Design review of a minibinder against a Tepidibacillus beta-lactamase family protein

This site posed a mixed chemical problem: a strand offering backbone hydrogen bonds ran among hydrophobic and charged side chains, and a binder had to accommodate all three. The target was a beta-lactamase family protein from Tepidibacillus, possibly a single domain of it. All structures and changes in binding were computed, and none was checked by experiment.

Target sequence: MELQGIVYTPDMVLGEKRKGLKICYVTDTRPINELIEFVSDSELLIAEGMYPTDDYLQKAEQNKHMLISEAAWLARKGNVKELWLTHFSPSLANPEEYIEQASAIFINTQMGEERKTISLRFPD

Starting binder, 74 residues: RRARRSRFVYPVEVRLLDRGRPRAERVEIRPDRPISLSELINLVLRELSRRLAGSGLRIPVVFEINPGDARALQ

Modelled complex:
Amino acid sequence: MELQGIVYTPDMVLGEKRKGLKICYVTDTRPINELIEFVSDSELLIAEGMYPTDDYLQKAEQNKHMLISEAAWLARKGNVKELWLTHFSPSLANPEEYIEQASAIFINTQMGEERKTISLRFPD
Amino acid sequence: RRARRSRFVYPVEVRLLDRGRPRAERVEIRPDRPISLSELINLVLRELSRRLAGSGLRIPVVFEINPGDARALQ
Repeated sequence: MELQGIVYTPDMVLGEKRKGLKICYVTDTRPINELIEFVSDSELLIAEGMYPTDDYLQKAEQNKHMLISEAAWLARKGNVKELWLTHFSPSLANPEEYIEQASAIFINTQMGEERKTISLRFPD
Repeated sequence: RRARRSRFVYPVEVRLLDRGRPRAERVEIRPDRPISLSELINLVLRELSRRLAGSGLRIPVVFEINPGDARALQ
């Protein structure tokens, strides 16, 4: 996947020592417990939401993918700042219909899109 | 080819979760101009894809970016 929408402010460029930014890209996996620490405290989690509901849990397990709810659960357990859902099943006609359900689990959930932008600042 | 036209270096620590096990990689991106975070991440993903292309592995990736480590080169 290409991340063309992430925009960083100019103060990122210079050699001043600041706390790093953590950005996680999580696809093609089940929501294993090791991922919680792995994504912990990230500024942005970009995660798959291959399947929309618990009805698909067996398929998600077989194909090593995540439900939308599992991606949101991971974002919450990892205390991330923002979640972008990507990599929806091609058979899912309207993935945006499930964003409210994901937001009920983790409020800062958005659809990932080509050309979506985010402005990140290093913490002071 | 030598990177003598490179004027900047962006070291990026990358953590991979290979079959549930963390693995660390270090990638240096050496552009001829300052680049955005989006460009940096795309270049790192491209480099990782190149390193992994022969394996067929699909693995979660974490980028830890410290732009204070970026340096201008003479």

The binder's third strand initially paired with the target's Leu21, Ile23 and Tyr25. Its helix covered target Ile23, and its first strand rested on target Phe38. Every mutation below was made in the incumbent, the best binder up to that point.

The first design was Arg15Ser + Arg58Gly + Ile65Val. Arg15 had rested on the target's Phe38, Arg58 had grazed Asp28, and Ile65 had paired with Leu21. The variant was predicted to engage the target about as tightly as the incumbent, which stayed. Ser15 still touched Phe38, and Val65 kept the backbone bond while reaching target Tyr8, suggesting tolerance for smaller side chains here.

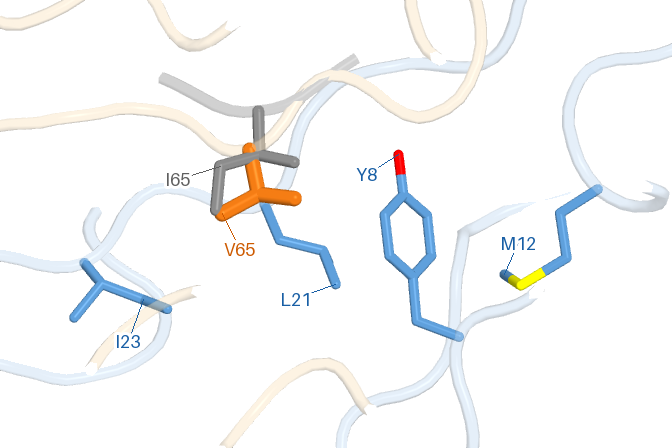
Ile65Val near target Tyr8, Met12, Leu21 and Ile23, with the old side chain gray, the new one orange and target residues blue. The close-ups each come from a single predicted structure, whose polar contacts are dashed; the discussion ignores those that don't recur across predictions.

Ser38Leu + Pro67Tyr replaced a hydrogen bond to the target's Gln4 backbone and a contact with its Phe122. Judged against the incumbent, the pair diminished predicted binding. No reliable pose emerged, so the cause remained uncertain.

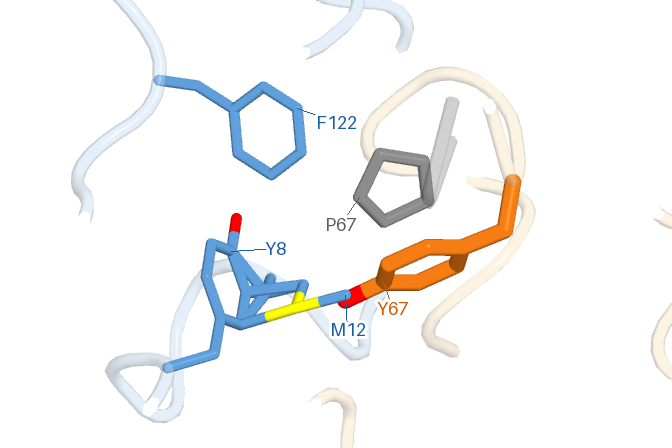
Pro67Tyr overlaid on the earlier pose, near target Tyr8, Met12 and Phe122.

In Asn42Ala + Pro60Arg, the asparagine had brushed target Gln4 and the proline had lain against Thr29 and Leu35. Following these mutations, the modelled complex was less stable and could not be placed with confidence. A long, charged arginine may have suited that largely nonpolar patch poorly.

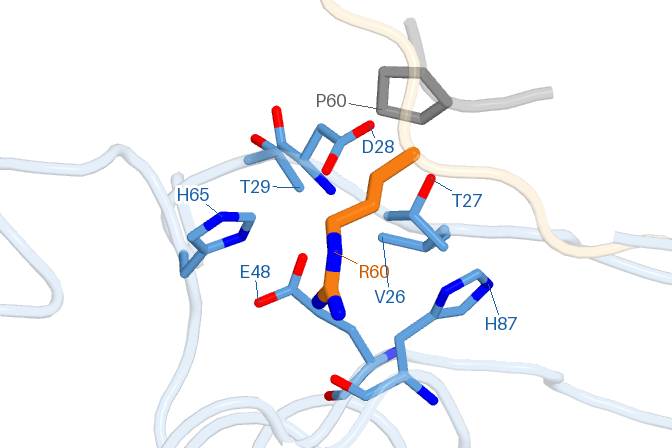
Pro60Arg overlaid on the earlier pose, near target Val26, Thr27, Asp28 and Thr29.

Next came Ala3Ser + Ser36Thr + Ile41Leu + Ala70Ile. Ile41 had covered target Ile23, Ser36 and Ala70 had grazed Ile6 and Val13, and Ala3 had no lasting contact. The predicted result was a gain, and this became the incumbent. Leu41 stayed on Ile23, Ile70 brushed Tyr8, and the binder's Pro60 reached Phe38. Hydrophobic fit may have improved, though no single mutation could be credited.

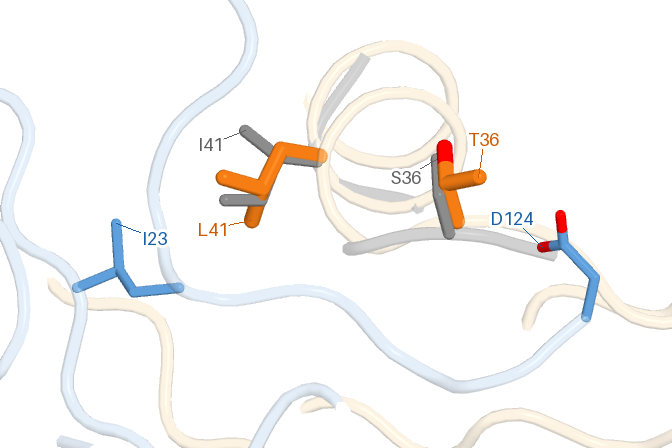
Ile41Leu and Ser36Thr near target Ile23 and Asp124, with the old binder overlaid on the new pose.

Asn42Ala + Val62Ala changed a residue now clear of the target and a valine lying against its Lys22, Cys24 and Phe38. This binder was predicted to engage more tightly and was carried forward. Ala62 touched only Phe38, while the binder's Arg15 gained a hydrogen bond to that residue's backbone. The smaller side chain perhaps let the strands settle together. The recurrence of Asn42Ala also cast suspicion on Pro60Arg for the earlier loss.

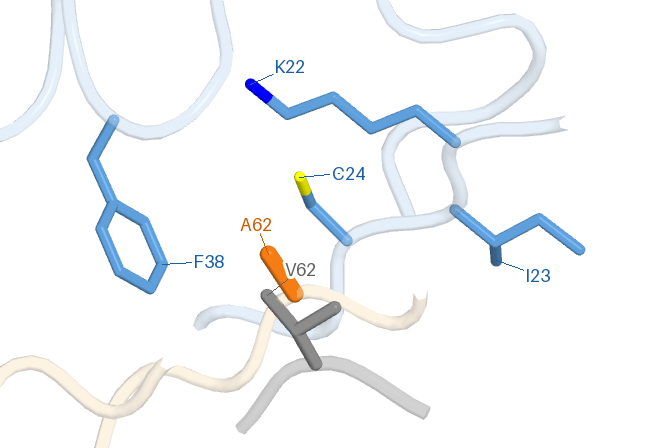
Val62Ala near target Lys22, Ile23, Cys24 and Phe38.

Phe8Ile + Arg15Ala removed a ring without steady contacts and an arginine that bonded to and rested on target Phe38, close to the like-charged Lys22. Computed binding diminished. The pose shifted, Ala15 kept the packing but not the bond, and the binder's Glu64 left Lys22. Since serine had been tolerated at position 15, losing arginine was an incomplete explanation.

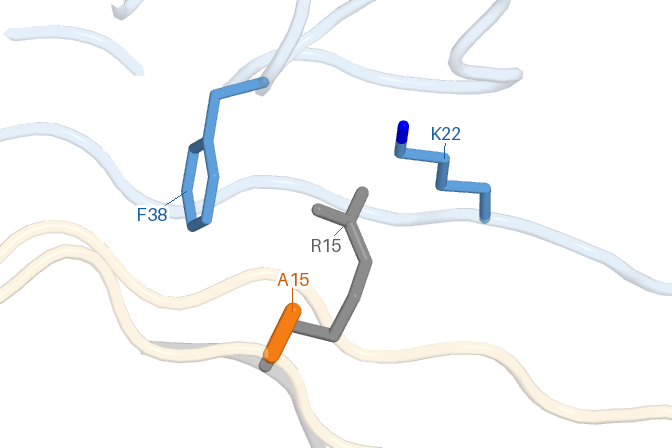
Arg15Ala near target Lys22 and Phe38.

Leu17Pro + Leu37Phe + Ile65Val + Pro67Leu ranged widely. Leu17 had touched target Glu34, Leu35 and Phe38; Leu37 had bonded to Ile6 and covered Ile23 and Leu120; Ile65 had paired with Leu21; and Pro67 had met Tyr8 and Phe122. The modelled complex was far less stable, with no dependable pose. Proline, lacking an amide hydrogen, could have disrupted the first strand, and phenylalanine could have crowded the helix face.

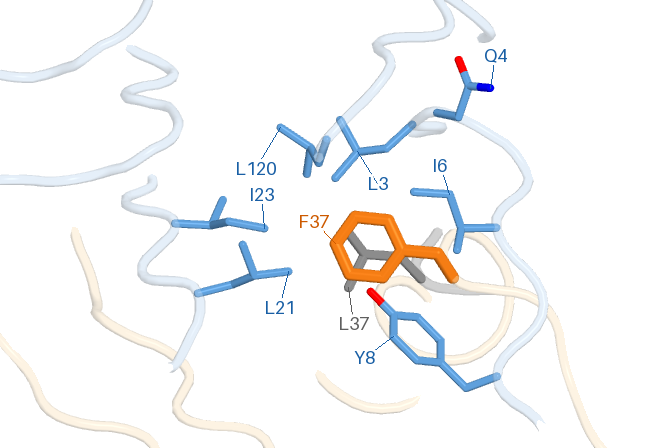
Leu37Phe overlaid on the earlier pose, near target Ile6, Tyr8, Ile23 and Leu120.

Before Arg58Asn + Val61Met + Pro67Val, Arg58 had formed a salt bridge with target Asp28, Val61 had paired with Tyr25, and Pro67 had touched Tyr8 and Phe122. The prediction was a loss relative to the incumbent. The salt bridge vanished and the strand slipped: Met61 paired with target Thr27, Phe63 with Tyr25, and Val67 with Leu21. The binder's Pro60 left Leu35 and Phe38, so the new register apparently cost useful packing.

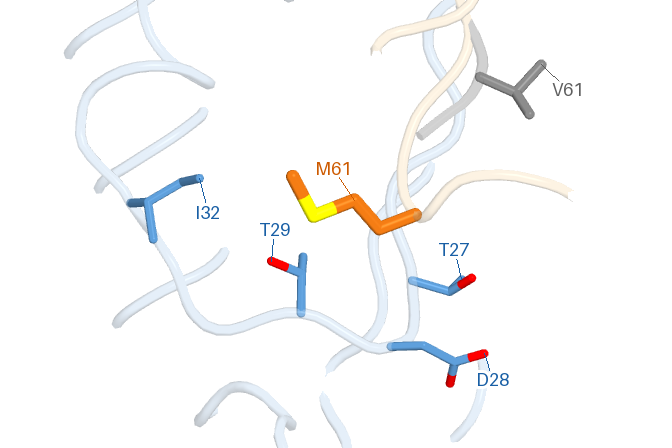
Val61Met near target Thr27, Asp28, Thr29 and Ile32, with the old binder overlaid on the new pose.

Pro60Glu + Ala62Val altered two residues on target Phe38, the proline also touching Val26 and Leu35. The variant was predicted to bind far less tightly, and its placement was unresolved. Valine had been accommodated at position 62 before, making a carboxylate in this hydrophobic patch the likelier culprit.

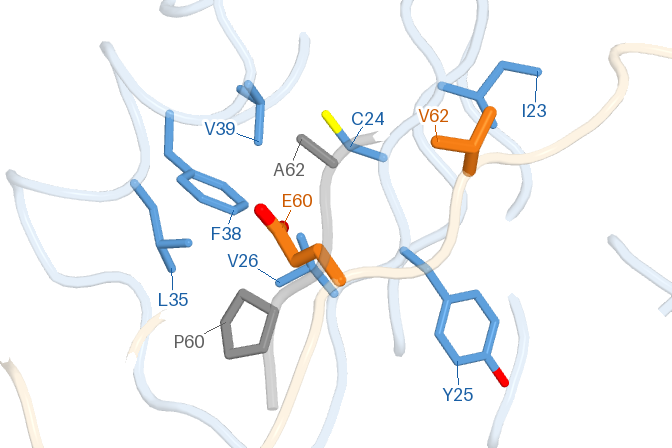
Pro60Glu and Ala62Val overlaid on the earlier pose, near target Cys24, Val26, Leu35 and Phe38.

Leu37Arg + Pro60Leu + Ile65Glu + Pro67Glu changed the residues meeting target Ile23, Phe38, Leu21 and Phe122, respectively. Predicted binding fell sharply. The binder adopted a different pose, with Arg37 forming salt bridges to target Glu43 and Glu82, Leu60 on Thr86 and His87, and neither new glutamate engaged. Charging its nonpolar face probably made the original site unfavorable.

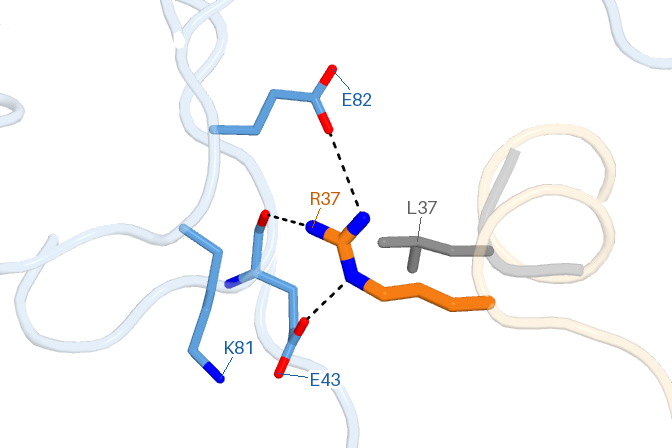
Leu37Arg near target Glu43, Lys81 and Glu82, with the old binder overlaid on the new pose.

In Ala53Gly + Glu64Phe, the alanine had no steady contact and the glutamate had lain along target Lys22. The modelled complex was more stable, making this the incumbent. Phe64 also rested on Lys22, while the binder's Arg15 moved away from that lysine and lost its bond to Phe38. A ring can cover lysine's hydrocarbon stem, which may have helped, although Gly53 could also have contributed.

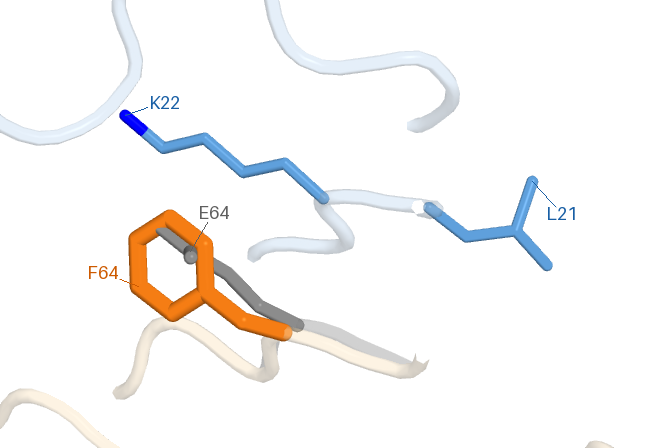
Glu64Phe near target Leu21 and Lys22, with the old binder overlaid on the new pose.

Leu17Thr + Leu41Arg + Leu45Met replaced leucines lying on the target's Glu34–Phe38 helix, Ile23 and Tyr25, respectively. The result was a large predicted loss. In a shifted pose, Thr17 and Met45 made no lasting contact and Arg41 moved to Tyr25. Lost hydrophobic coverage was the likely cause.

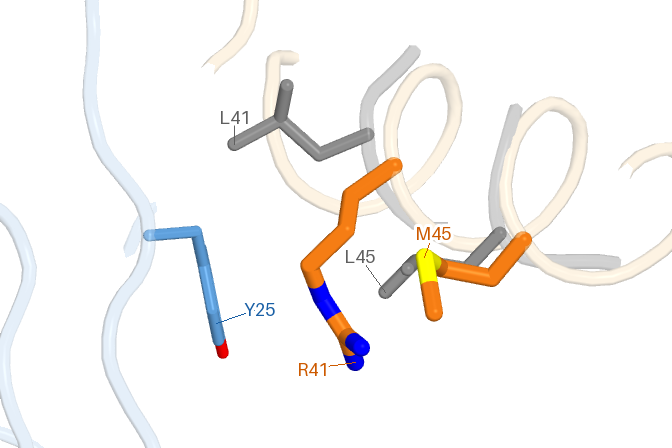
Leu41Arg and Leu45Met near target Tyr25, with the old binder overlaid on the new pose.

Ser6Ala + Val14Ala + Pro22Ile involved no residue in steady contact with the target. This binder was predicted to engage more tightly and replaced the incumbent. The alanines stayed clear, but Ile22 reached target Phe38 and the binder's Pro67 gained Val13. Isoleucine plausibly added coverage of the ring while suiting a strand better than proline.

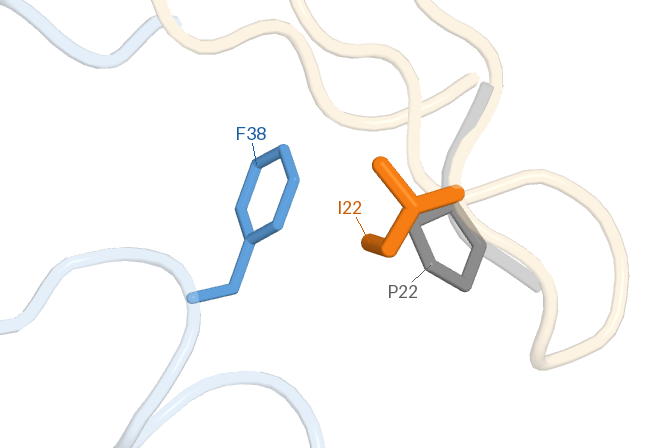
Pro22Ile near target Phe38, with the old binder overlaid on the new pose.

Pro34Tyr + Val61Phe changed residues that had touched target Thr9 and paired with Tyr25. Computed binding diminished greatly. Phe61 kept the backbone bond and added packing on Tyr25, but Tyr34 disengaged, and binder contacts with target Val7, Pro10 and Val13 disappeared. Those losses seemingly outweighed the new aromatic contact.

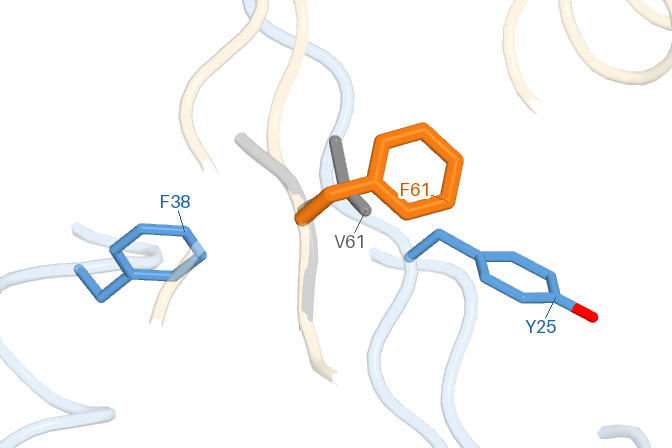
Val61Phe near target Tyr25 and Phe38.

In Leu41Val + Ile70Asp, Leu41 had by now only grazed target Ile23, Ile46 and Leu120, and Ile70 had brushed Val13 and Leu14. The modelled complex was much less stable. The pose shifted, Val41 skimmed Tyr25, Asp70 made no steady contact, and packing on target Pro10 and Val13 was lost. Such light original contacts did not readily explain so large a drop.

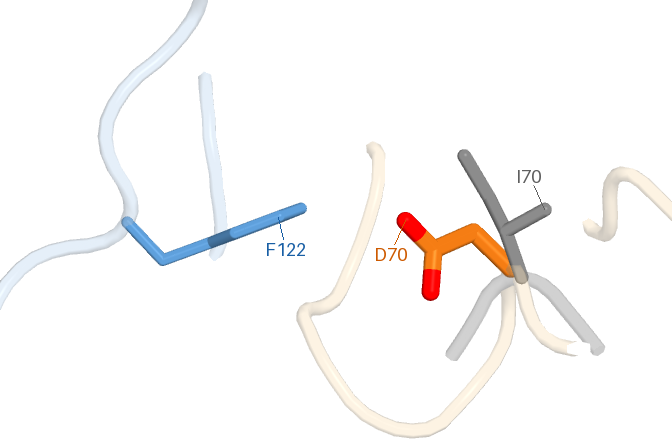
Ile70Asp near target Phe122, with the old binder overlaid on the new pose.

Pro60Tyr + Phe64Asp replaced the proline on target Leu35 and Phe38 and the ring on Lys22. The prediction was a heavy loss. Tyr60 kept that packing and hydrogen-bonded to Thr29, but Asp64 hardly reached Lys22 despite its opposite charge. The binder shifted, losing its Leu17 contact with Leu35 and its hold on Thr9 and Pro10. Added bulk at position 60 and lost coverage at 64 may both have mattered.

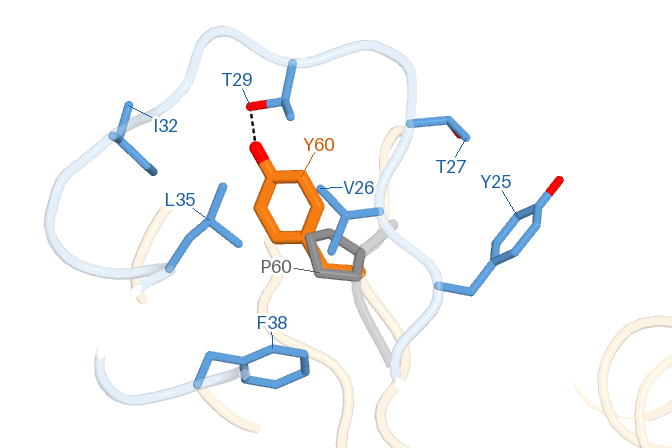
Pro60Tyr near target Val26, Thr29, Leu35 and Phe38.

The best design overall was the incumbent established by Ser6Ala + Val14Ala + Pro22Ile. It also carried Ala3Ser + Ser36Thr + Ile41Leu + Ala70Ile, Asn42Ala + Val62Ala, and Ala53Gly + Glu64Phe. Its interface was confidently modelled, and its predicted binding far exceeded that of the start.

Final binder: RRSRRARFVYPVEARLLDRGRIRAERVEIRPDRPITLSELLALVLRELSRRLGGSGLRIPVAFFINPGDIRALQ

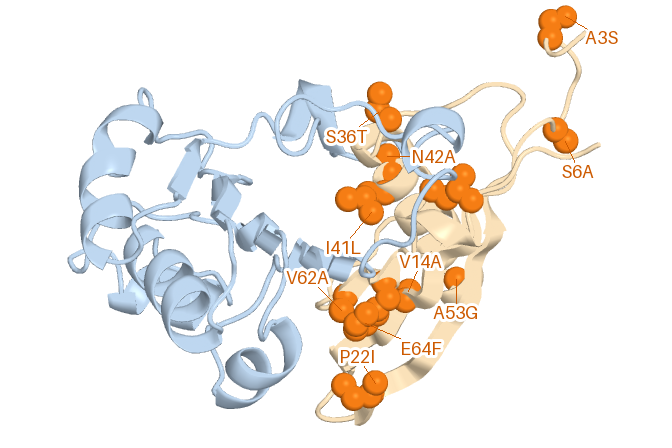
The final complex, with the target pale blue, the binder pale orange and side chains differing from the start as orange spheres.

The predictions favored a strand held in register, with binder Val61, Phe63 and Ile65 paired to target Tyr25, Ile23 and Leu21. They favored nonpolar coverage of target Phe38 by Leu17, Ile22, Pro60 and a small Ala62, and a ring at position 64 against Lys22. The best binder also placed Leu37 on target Tyr8 and Ile23, Leu45 on Tyr25, and Arg58 in a salt bridge with Asp28. Designs that put charge at binder positions 37, 41, 60, 65 or 70, enlarged Val61, or replaced proline at 34, 60 or 67 all fared worse. Because mutations always came in groups, these preferences remained inferences about individual positions.